A phenylalanine on one strand of the target, a phosphoesterase from Sporomusaceae, lay at the centre of the site, with a helix and several loops close by. The binder was a nanobody of 118 residues, numbered sequentially along the chain rather than by an antibody scheme.

Target sequence: MKKIGVISDTHGRGIMVNQAVKALPDMDLWLHAGDNSQDIRFFEGLTTVPVVAAAGNCDGYHATAKLDEFLTVEGKSIWLTHGHRYEVKYGTRELIEKAHNLAVDIVIYGHSHIPDITWEGDLLVLNPGSAGFPRGNVPTCALLVIDQGKVTAQIIDIR

Starting nanobody: EVQLVESGGGLVQAGGSLRLSCAASGSISDIGLTRWYRQAPGKQRELVASIFSRGNTEYVDSVKGRFTISRDNAENTLYLQMNSLKPEDTAVYYCWDVRLDDGLKQYWGQGTQVTVSS

This is the structural model for those sequences.
């Protein structure tokens, strides 16, 4: 079993990263879907597990994070992206079509500041919401669990 | 434009080894995900091995422990080391990758034939 903390759209609010780690203290990995990828610095001193970020639209071009990351956890492939290039504020159709074309098991995105857990066949489509500036709800992150090929996700309130 | 060119296929006796190469044009740092696929006569193309952007690897169960996917950044080349080959490994092997910052476009090689005799 692997437990993955998923966070996005932190927008420089380190207190919200702290709240996310307090809510999910025993993760194997943290993923950050961008805005801002440099906010992974706020995990320093809070955890020793790996932290991987994708760059968002508010990341400057001096950011070192890639726009896309591809990972594997327990045999499940993960596409980590911010989503700003796929019109995700207006719907996830383009993102889902691309994820299917890439034959990944999980796509993680942000940008909309709205949490989303959607299954498209065997594809998990996951947005953790915004930890920094939630839109129409509370600040959130997500818990992603992969155990013997079973994938589950839940949105976590991090007020 | 990105090009992938496979080589290293051939005829080998069961129990033997081959190393497939995939020469990739462009920067290898622009590669997000790389896979080897194979297609046996009369069968669907199947995934064999993957190497992910951060270097982790995955294998289909039938090749696990026998095959190793790798990349050499200095030579801009992707490899599949195939050991303990069996007749059921006979197939055309295809290199595949996806490039970052190119709209995640997918690229396929032309394929290289591997034939394992009993």
């Amino acid at each position: 079993m692997k437990k993955i903390g998923v966070i996005s759209d932190t927008h420089g609010r380190g207190i919200m990263v702290n709240q996310a780690v307090k809510a999910l203290p025993d993760m194997d990995l943290w993923l950050h879907a961008g805005d801002n990828s440099q906010d992974i610095r706020f995990f320093e001193g809070l955890t020793t597990v790996p932290v991987v970020a994708a760059a968002g639209n508010c990341d400057g071009y001096h950011a070192t994070a890639k726009l896309d990351e591809f990972l594997t956890v327990e045999g499940k492939s993960i596409w980590l992206t911010h989503g700003h290039r796929y019109e995700v504020k207006y719907g996830t159709r383009e993102l889902i079509e691309k994820a299917h074309n890439l034959a990944v098991d999980i796509v993680i995105y942000g940008h909309s500041h709205i949490p989303d857990i959607t299954w498209e066949g065997d594809l998990l489509v996951l947005n953790p919401g915004s930890a920094g500036f939630p839109r129409g709800n509370v600040p959130t992150c997500a818990l992603l669990v992969i155990d013997q090929g079973k994938v589950t996700a839940q949105i976590i309130d991090i007020r | 434009e990105v090009q992938l060119v496979e080589s290293g296929g051939g005829l080998v006796q069961a129990g033997g080894s081959l190393r497939l190469s995939c020469a990739a044009s462009g920067s290898i740092s622009d590669i997000g995900l790389t896979r080897w696929y194979r297609q046996a006569p009369g069968k669907q193309r199947e995934l064999v091995a993957s190497i992910f952007s951060r270097g982790n690897t995955e294998y289909v169960d039938s090749v696990k422990g026998r095959f190793t996917i790798s990349r050499d950044n200095a030579e801009n080349t992707l490899y599949l080391q195939m050991n303990s080959l069996k007749p059921e490994d006979t197939a055309v092997y295809y290199c595949w990758d996806v490039r970052l910052d190119d709209g995640l476009k997918q690229y396929w090689g032309q394929g290289t034939q591997v034939t394992v005799s009993s």

Every structure and binding outcome here was computed, and none was measured. In the starting model, the nanobody's Leu33 (CDR1), Phe52 (CDR2) and Val98, Leu100 and Leu104 (CDR3) surrounded that phenylalanine, the target's Phe70.

The first step, E58N+K105P+Q106E, was a predicted wash against the starting design and was not kept. In CDR2, Asn58 retained the glutamate's hydrogen bond to target Thr72 and added one to the backbone of target Gly75. In CDR3, Pro105 gave up a glancing contact, while Glu106 traded a hydrogen bond to the target's Asn101 backbone for a salt bridge with its Lys98. The binder's Ser53 lost its hydrogen bonds to the Phe70 backbone, so gains and losses may have cancelled.

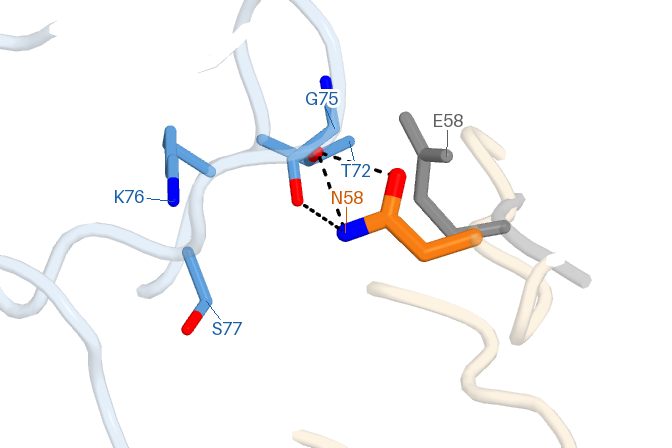
E58N beside target Thr72, Gly75, Lys76 and Ser77, with the old side chain in gray, the new one in orange and target residues in blue. Each close-up shows one of several predicted models, with close polar atoms joined by dashes; the text goes by what most predictions agree on, which may be fewer bonds.

All told, the I31V+E58K variant was predicted to bind far more weakly, and it could not be placed reliably on the target. Binder Ile31 in CDR1 had made no lasting contact, whereas Glu58 had bonded to target Thr72. A positive charge near the target's Lys76 may have been unwelcome, but neither mutation was tested alone.

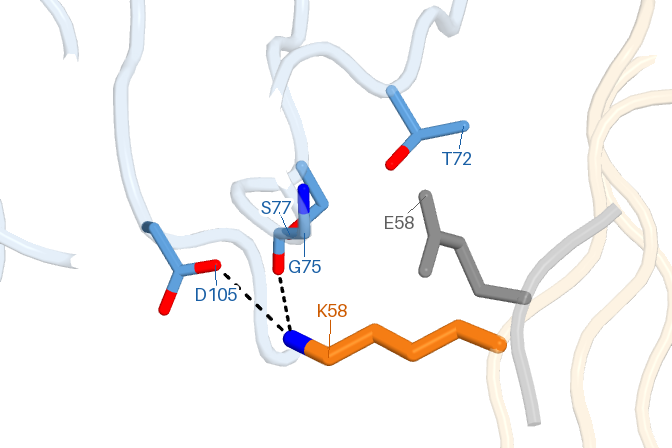
E58K with target Thr72, Gly75, Ser77 and Asp105.

R35E appeared to impair predicted binding severely, leaving no convincing bound structure. The binder's Arg35 had hydrogen-bonded to the backbone of target Leu102 and Ala103, where the helix ends. Backbone carbonyls at a helix end suit a positive donor, and a shorter, negative glutamate presumably could not serve them.

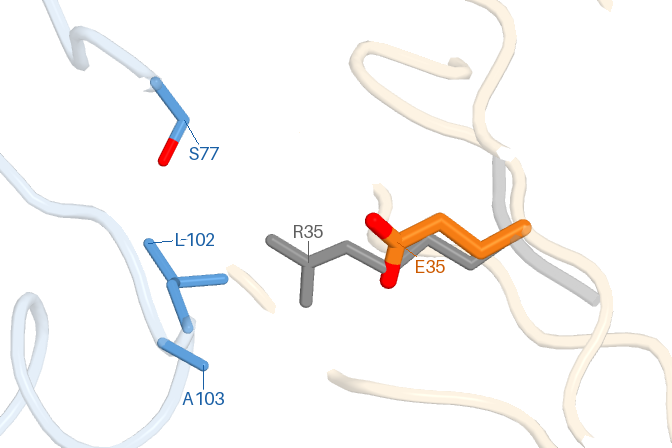
R35E, overlaid on the earlier design's pose, with target Ser77, Leu102 and Ala103.

The computed outcome of T34M+Q106E was a large loss of binding. Binder residue 34 in CDR1 had no stable target contact before or after. Glu106 only grazed target Asn101, where the glutamine had made a hydrogen bond, and binder Ser53 again let go of Phe70. Since Q106E had been part of a neutral set, the methionine may have disturbed the nanobody itself, though that was not isolated.

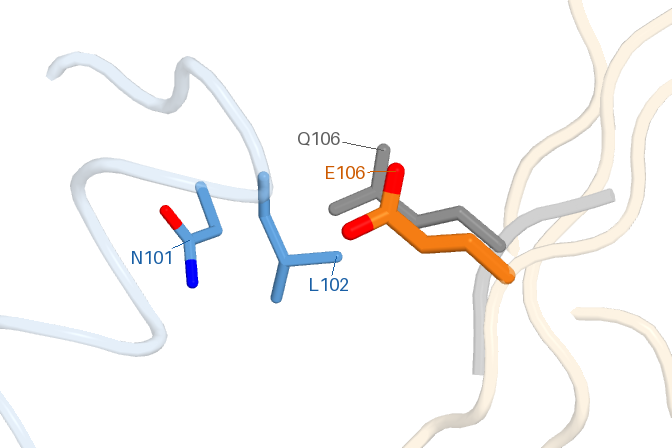
Q106E near target Asn101 and Leu102.

Set against the best design so far, still the starting one, S53G+L100Y underperformed badly in the prediction. Gly53 lost the serine's hydrogen bonds to the target's Phe70 backbone. Tyr100 stayed against Phe70 but leaned on target Asp68 instead of Lys66. A more flexible CDR2 or a bulkier CDR3 could each have been responsible.

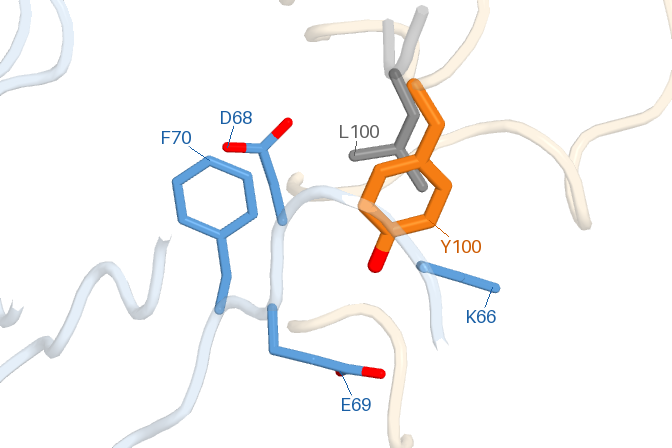
L100Y among target Lys66, Asp68, Glu69 and Phe70.

For F52T+R54V, the predicted result was a heavy loss, with no dependable pose. The binder's Phe52 had lain across target Phe70, Leu71, Thr72 and Ser77, while its Arg54 had rested on target Val52 and formed a salt bridge with Glu69. Two small, branched side chains probably left too much of this surface uncovered.

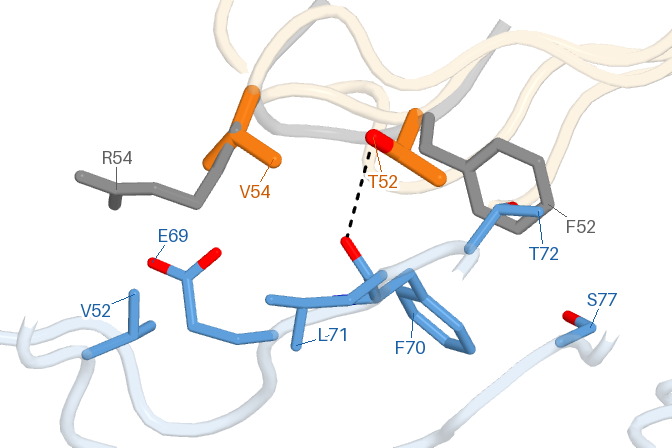
F52T and R54V with target Val52, Glu69, Phe70, Leu71, Thr72 and Ser77.

Overall, the W96I+L100E variant was expected to bind much more weakly. In CDR3, Ile96 lost the tryptophan's light touch on target Leu102. Glu100 found a hydrogen bond to the backbone of target Leu67, but left Phe70 and brought its charge close to target Asp68. Binder Val98 also came off Phe70, and Leu104 lost its backbone bond to target Lys98. Repulsion and looser packing were both plausible causes.

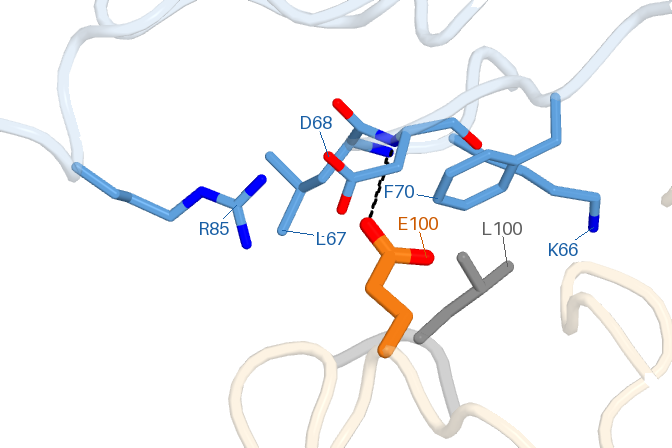
L100E with target Lys66, Leu67, Asp68, Phe70 and Arg85.

E58D appeared to improve binding in the model and became the best design so far. The shorter Asp58 gave up the hydrogen bond to target Thr72 and merely brushed Thr72, Gly75 and Lys76, while binder Ser53 lost its bonds to Phe70. The contacts did not explain the gain.

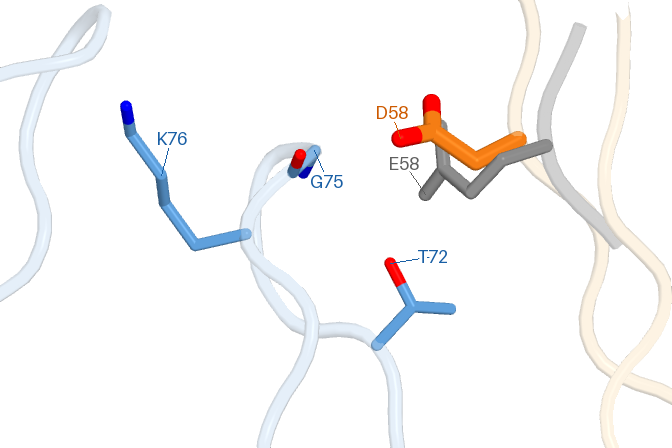
E58D beside target Thr72, Gly75 and Lys76.

The outcome of V98A, made on the E58D design, was a steep loss of predicted binding, and no trustworthy complex emerged. The binder's Val98 had sat against both Phe70 on the target's strand and Leu102 on its helix. Alanine was probably too small to fill the hydrophobic space between them.

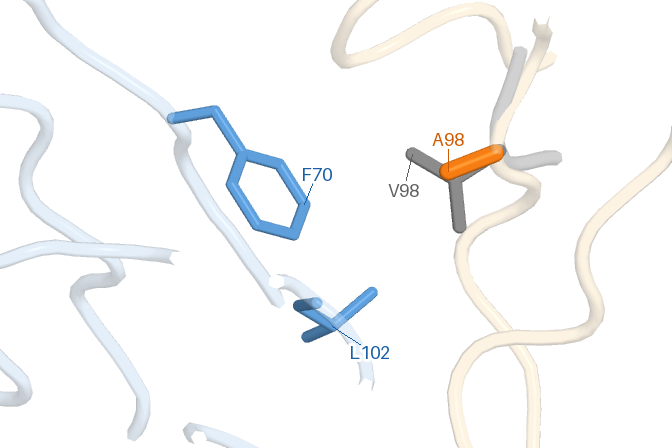
V98A, overlaid on the earlier design's pose, with target Phe70 and Leu102.

Compared with the best design so far, L104F fell far behind in predicted binding and yielded no reliable pose. The binder's Leu104 had nestled among target Asp68, Phe70, Trp79 and Lys98, with a backbone hydrogen bond to Lys98. Phenylalanine is also hydrophobic, so the likely problem was fitting a larger, rigid ring into that pocket.

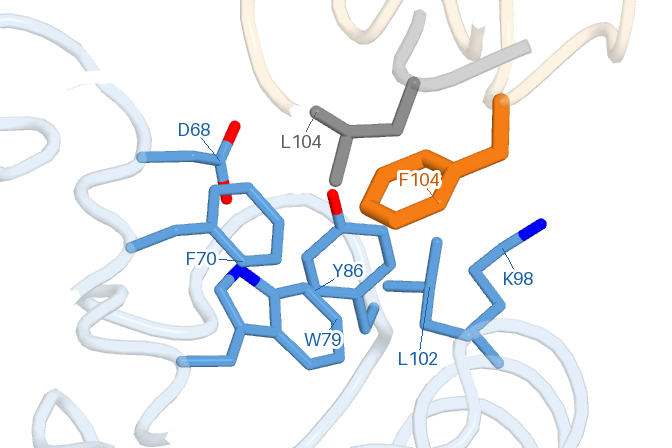
L104F with target Asp68, Phe70, Trp79, Tyr86, Lys98 and Leu102.

The predicted verdict on G32L+L33A+F52I was a major loss, with the nanobody's placement uncertain. Binder Gly32 had skimmed target Phe70, and Leu33 and Phe52 had both pressed on it. The set added bulk where there had been no side chain and trimmed two that covered the ring, so no single mutation could be blamed.

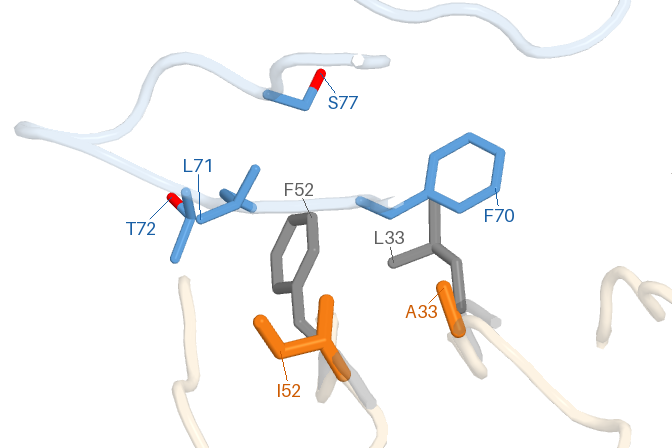
F52I and L33A, overlaid on the earlier design's pose, with target Phe70, Leu71, Thr72 and Ser77.

On balance, the L104I variant was modelled as a far weaker binder. Ile104 lay only against target Lys98, having lost the leucine's contacts with Asp68, Phe70 and Trp79 and its backbone hydrogen bond. New packing of binder Trp96 on target Leu102 did not compensate. Isoleucine matches leucine in size but branches nearer the backbone, so together with L104F this suggested a pocket that selected for shape.

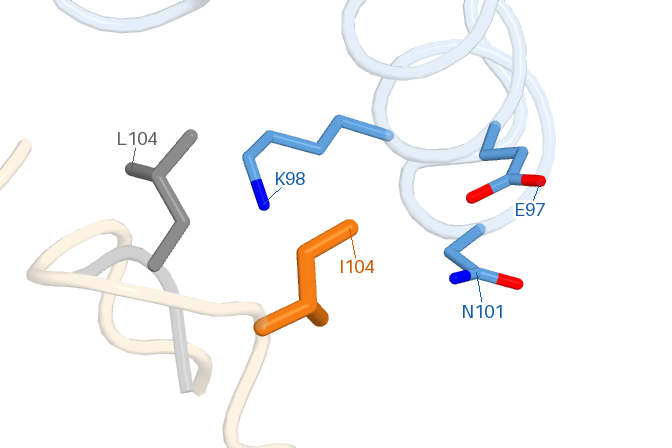
L104I, with the old binder overlaid on the new pose, near target Glu97, Lys98 and Asn101.

S29L+F52Y+N56T appeared to weaken modelled binding greatly. In CDR1, Leu29 lost the serine's faint contact with target Lys66. In CDR2, Tyr52 covered the same target residues as the phenylalanine, and Thr56 grazed target Thr72 as the asparagine had. However, the pose moved, and binder Leu104 lost its backbone bond to target Lys98. The local contacts did not show which mutation caused this.

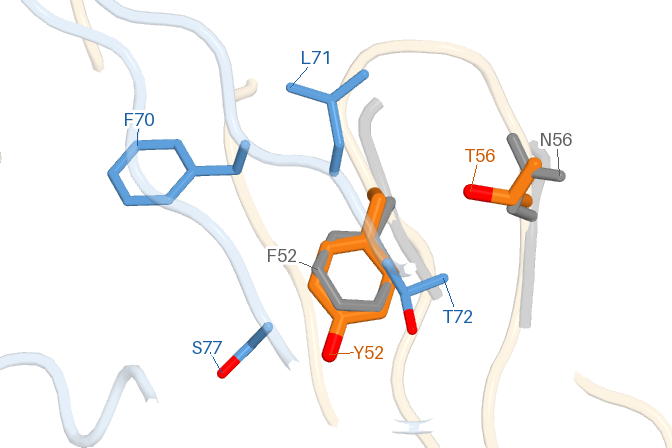
F52Y and N56T with target Phe70, Leu71, Thr72 and Ser77.

The outcome of R54F+D101G was a gain in predicted binding, and both mutations joined E58D in the best design so far. Phe54 gave up the arginine's salt bridge but packed against target Val52, Glu69 and Leu71, and neighbouring Ser53 regained its hydrogen bonds to the Phe70 backbone. Binder residue 101 in CDR3 had no persistent contact in either form. A ring may have suited this partly hydrophobic patch better than a charge, though the glycine could also have helped by relaxing the loop.

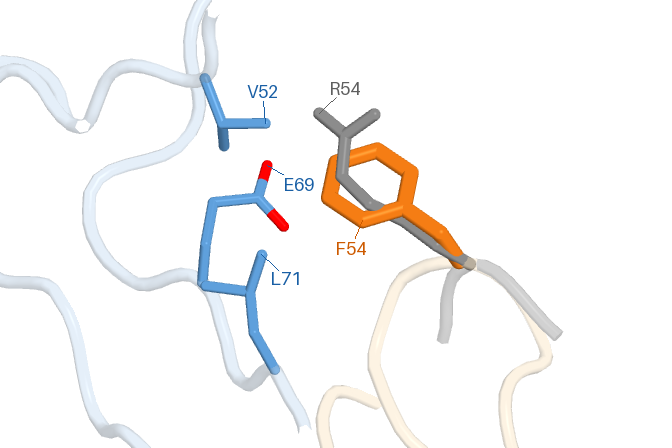
R54F against target Val52, Glu69 and Leu71.

Against that design, L100V+G103Y+Q106E came out ahead in the prediction and was carried forward. The binder's Leu100 had by then been only in light contact with the target, whereas Val100 packed on target Leu67 and Asp68 and made a backbone hydrogen bond to Arg85. Tyr103 kept the glycine's backbone bond to target Lys98 and laid its ring on Arg85, a pairing that suits arginine's flat, positive group. Glu106 lost the glutamine's bond to target Asn101. The new hold on Arg85 was a plausible source of the gain, but the mutations were not separated.

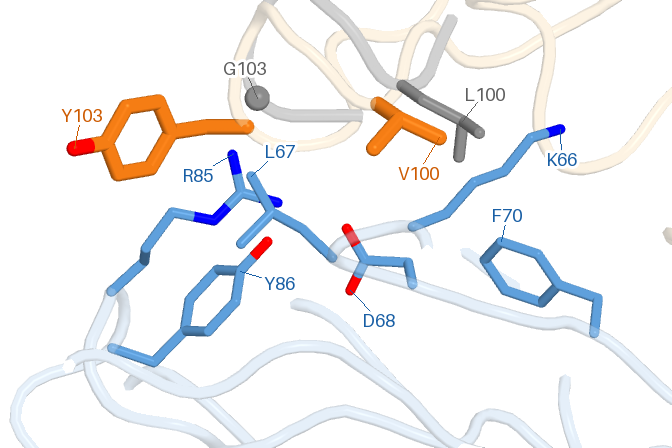
L100V and G103Y with target Lys66, Leu67, Asp68, Phe70, Arg85 and Tyr86.

For F52L, the computed result against the best design so far was a large loss. Leu52 still met target Phe70, Leu71 and Thr72 but no longer reached Ser77. The binder's Arg35 also lost its bond to target Ala103, and Ser53 its packing on target Glu69. The full, flat ring seemed to be needed both to span the strands and to seat the rest of the interface.

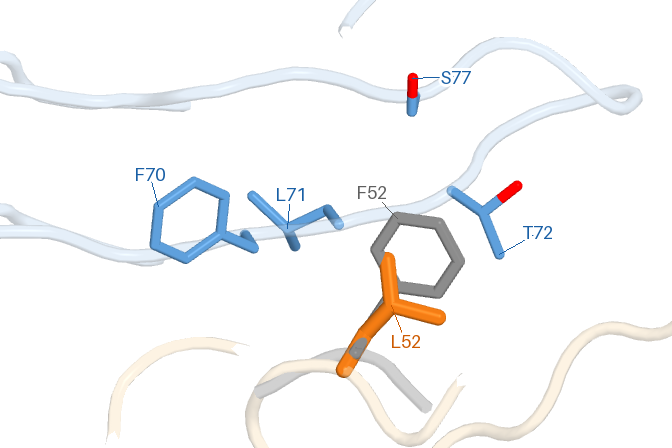
F52L with target Phe70, Leu71, Thr72 and Ser77.

The best design overall therefore carried R54F+E58D+L100V+D101G+G103Y+Q106E. It was predicted to bind far better than the starting nanobody, with a confidently modelled interface.

Final nanobody: EVQLVESGGGLVQAGGSLRLSCAASGSISDIGLTRWYRQAPGKQRELVASIFSFGNTDYVDSVKGRFTISRDNAENTLYLQMNSLKPEDTAVYYCWDVRVGDYLKEYWGQGTQVTVSS

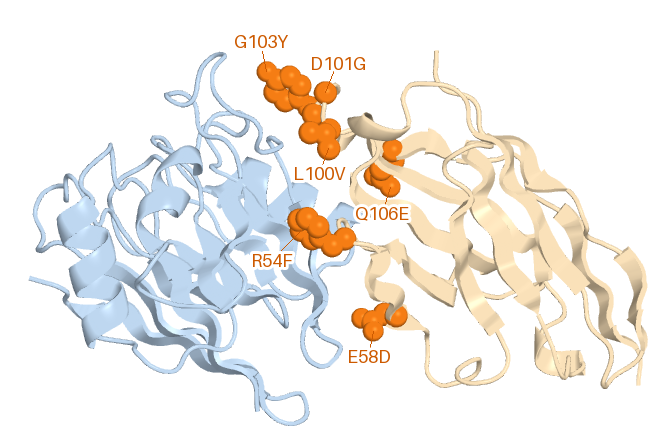
The whole final complex, with the target in pale blue, the binder in pale orange and the side chains that differ from the start as orange spheres.

The predictions favored a closely fitted hydrophobic cover over the target's Phe70, made of the binder's Leu33, Phe52, Val98 and Leu104. Single mutations gave the firmest evidence, supporting the phenylalanine at 52, more bulk than alanine at 98, and leucine's particular shape at 104. They also favored Arg35 as a donor to the backbone at the end of the target's helix, and aspartate over glutamate at binder position 58, for reasons that stayed unclear.

The edges offered room to improve, although that evidence came from combined mutations. The better models had a binder phenylalanine at 54 over target Val52 and Glu69, Ser53 bonded to the Phe70 backbone, and a compact valine at 100 with a tyrosine at 103 engaging target Arg85. The predictions argued against shrinking or reshaping the side chains around Phe70 and against reversing the charge at binder position 35. Less firmly, they discouraged a lysine at binder position 58 and an acid at 100, next to the target's Asp68.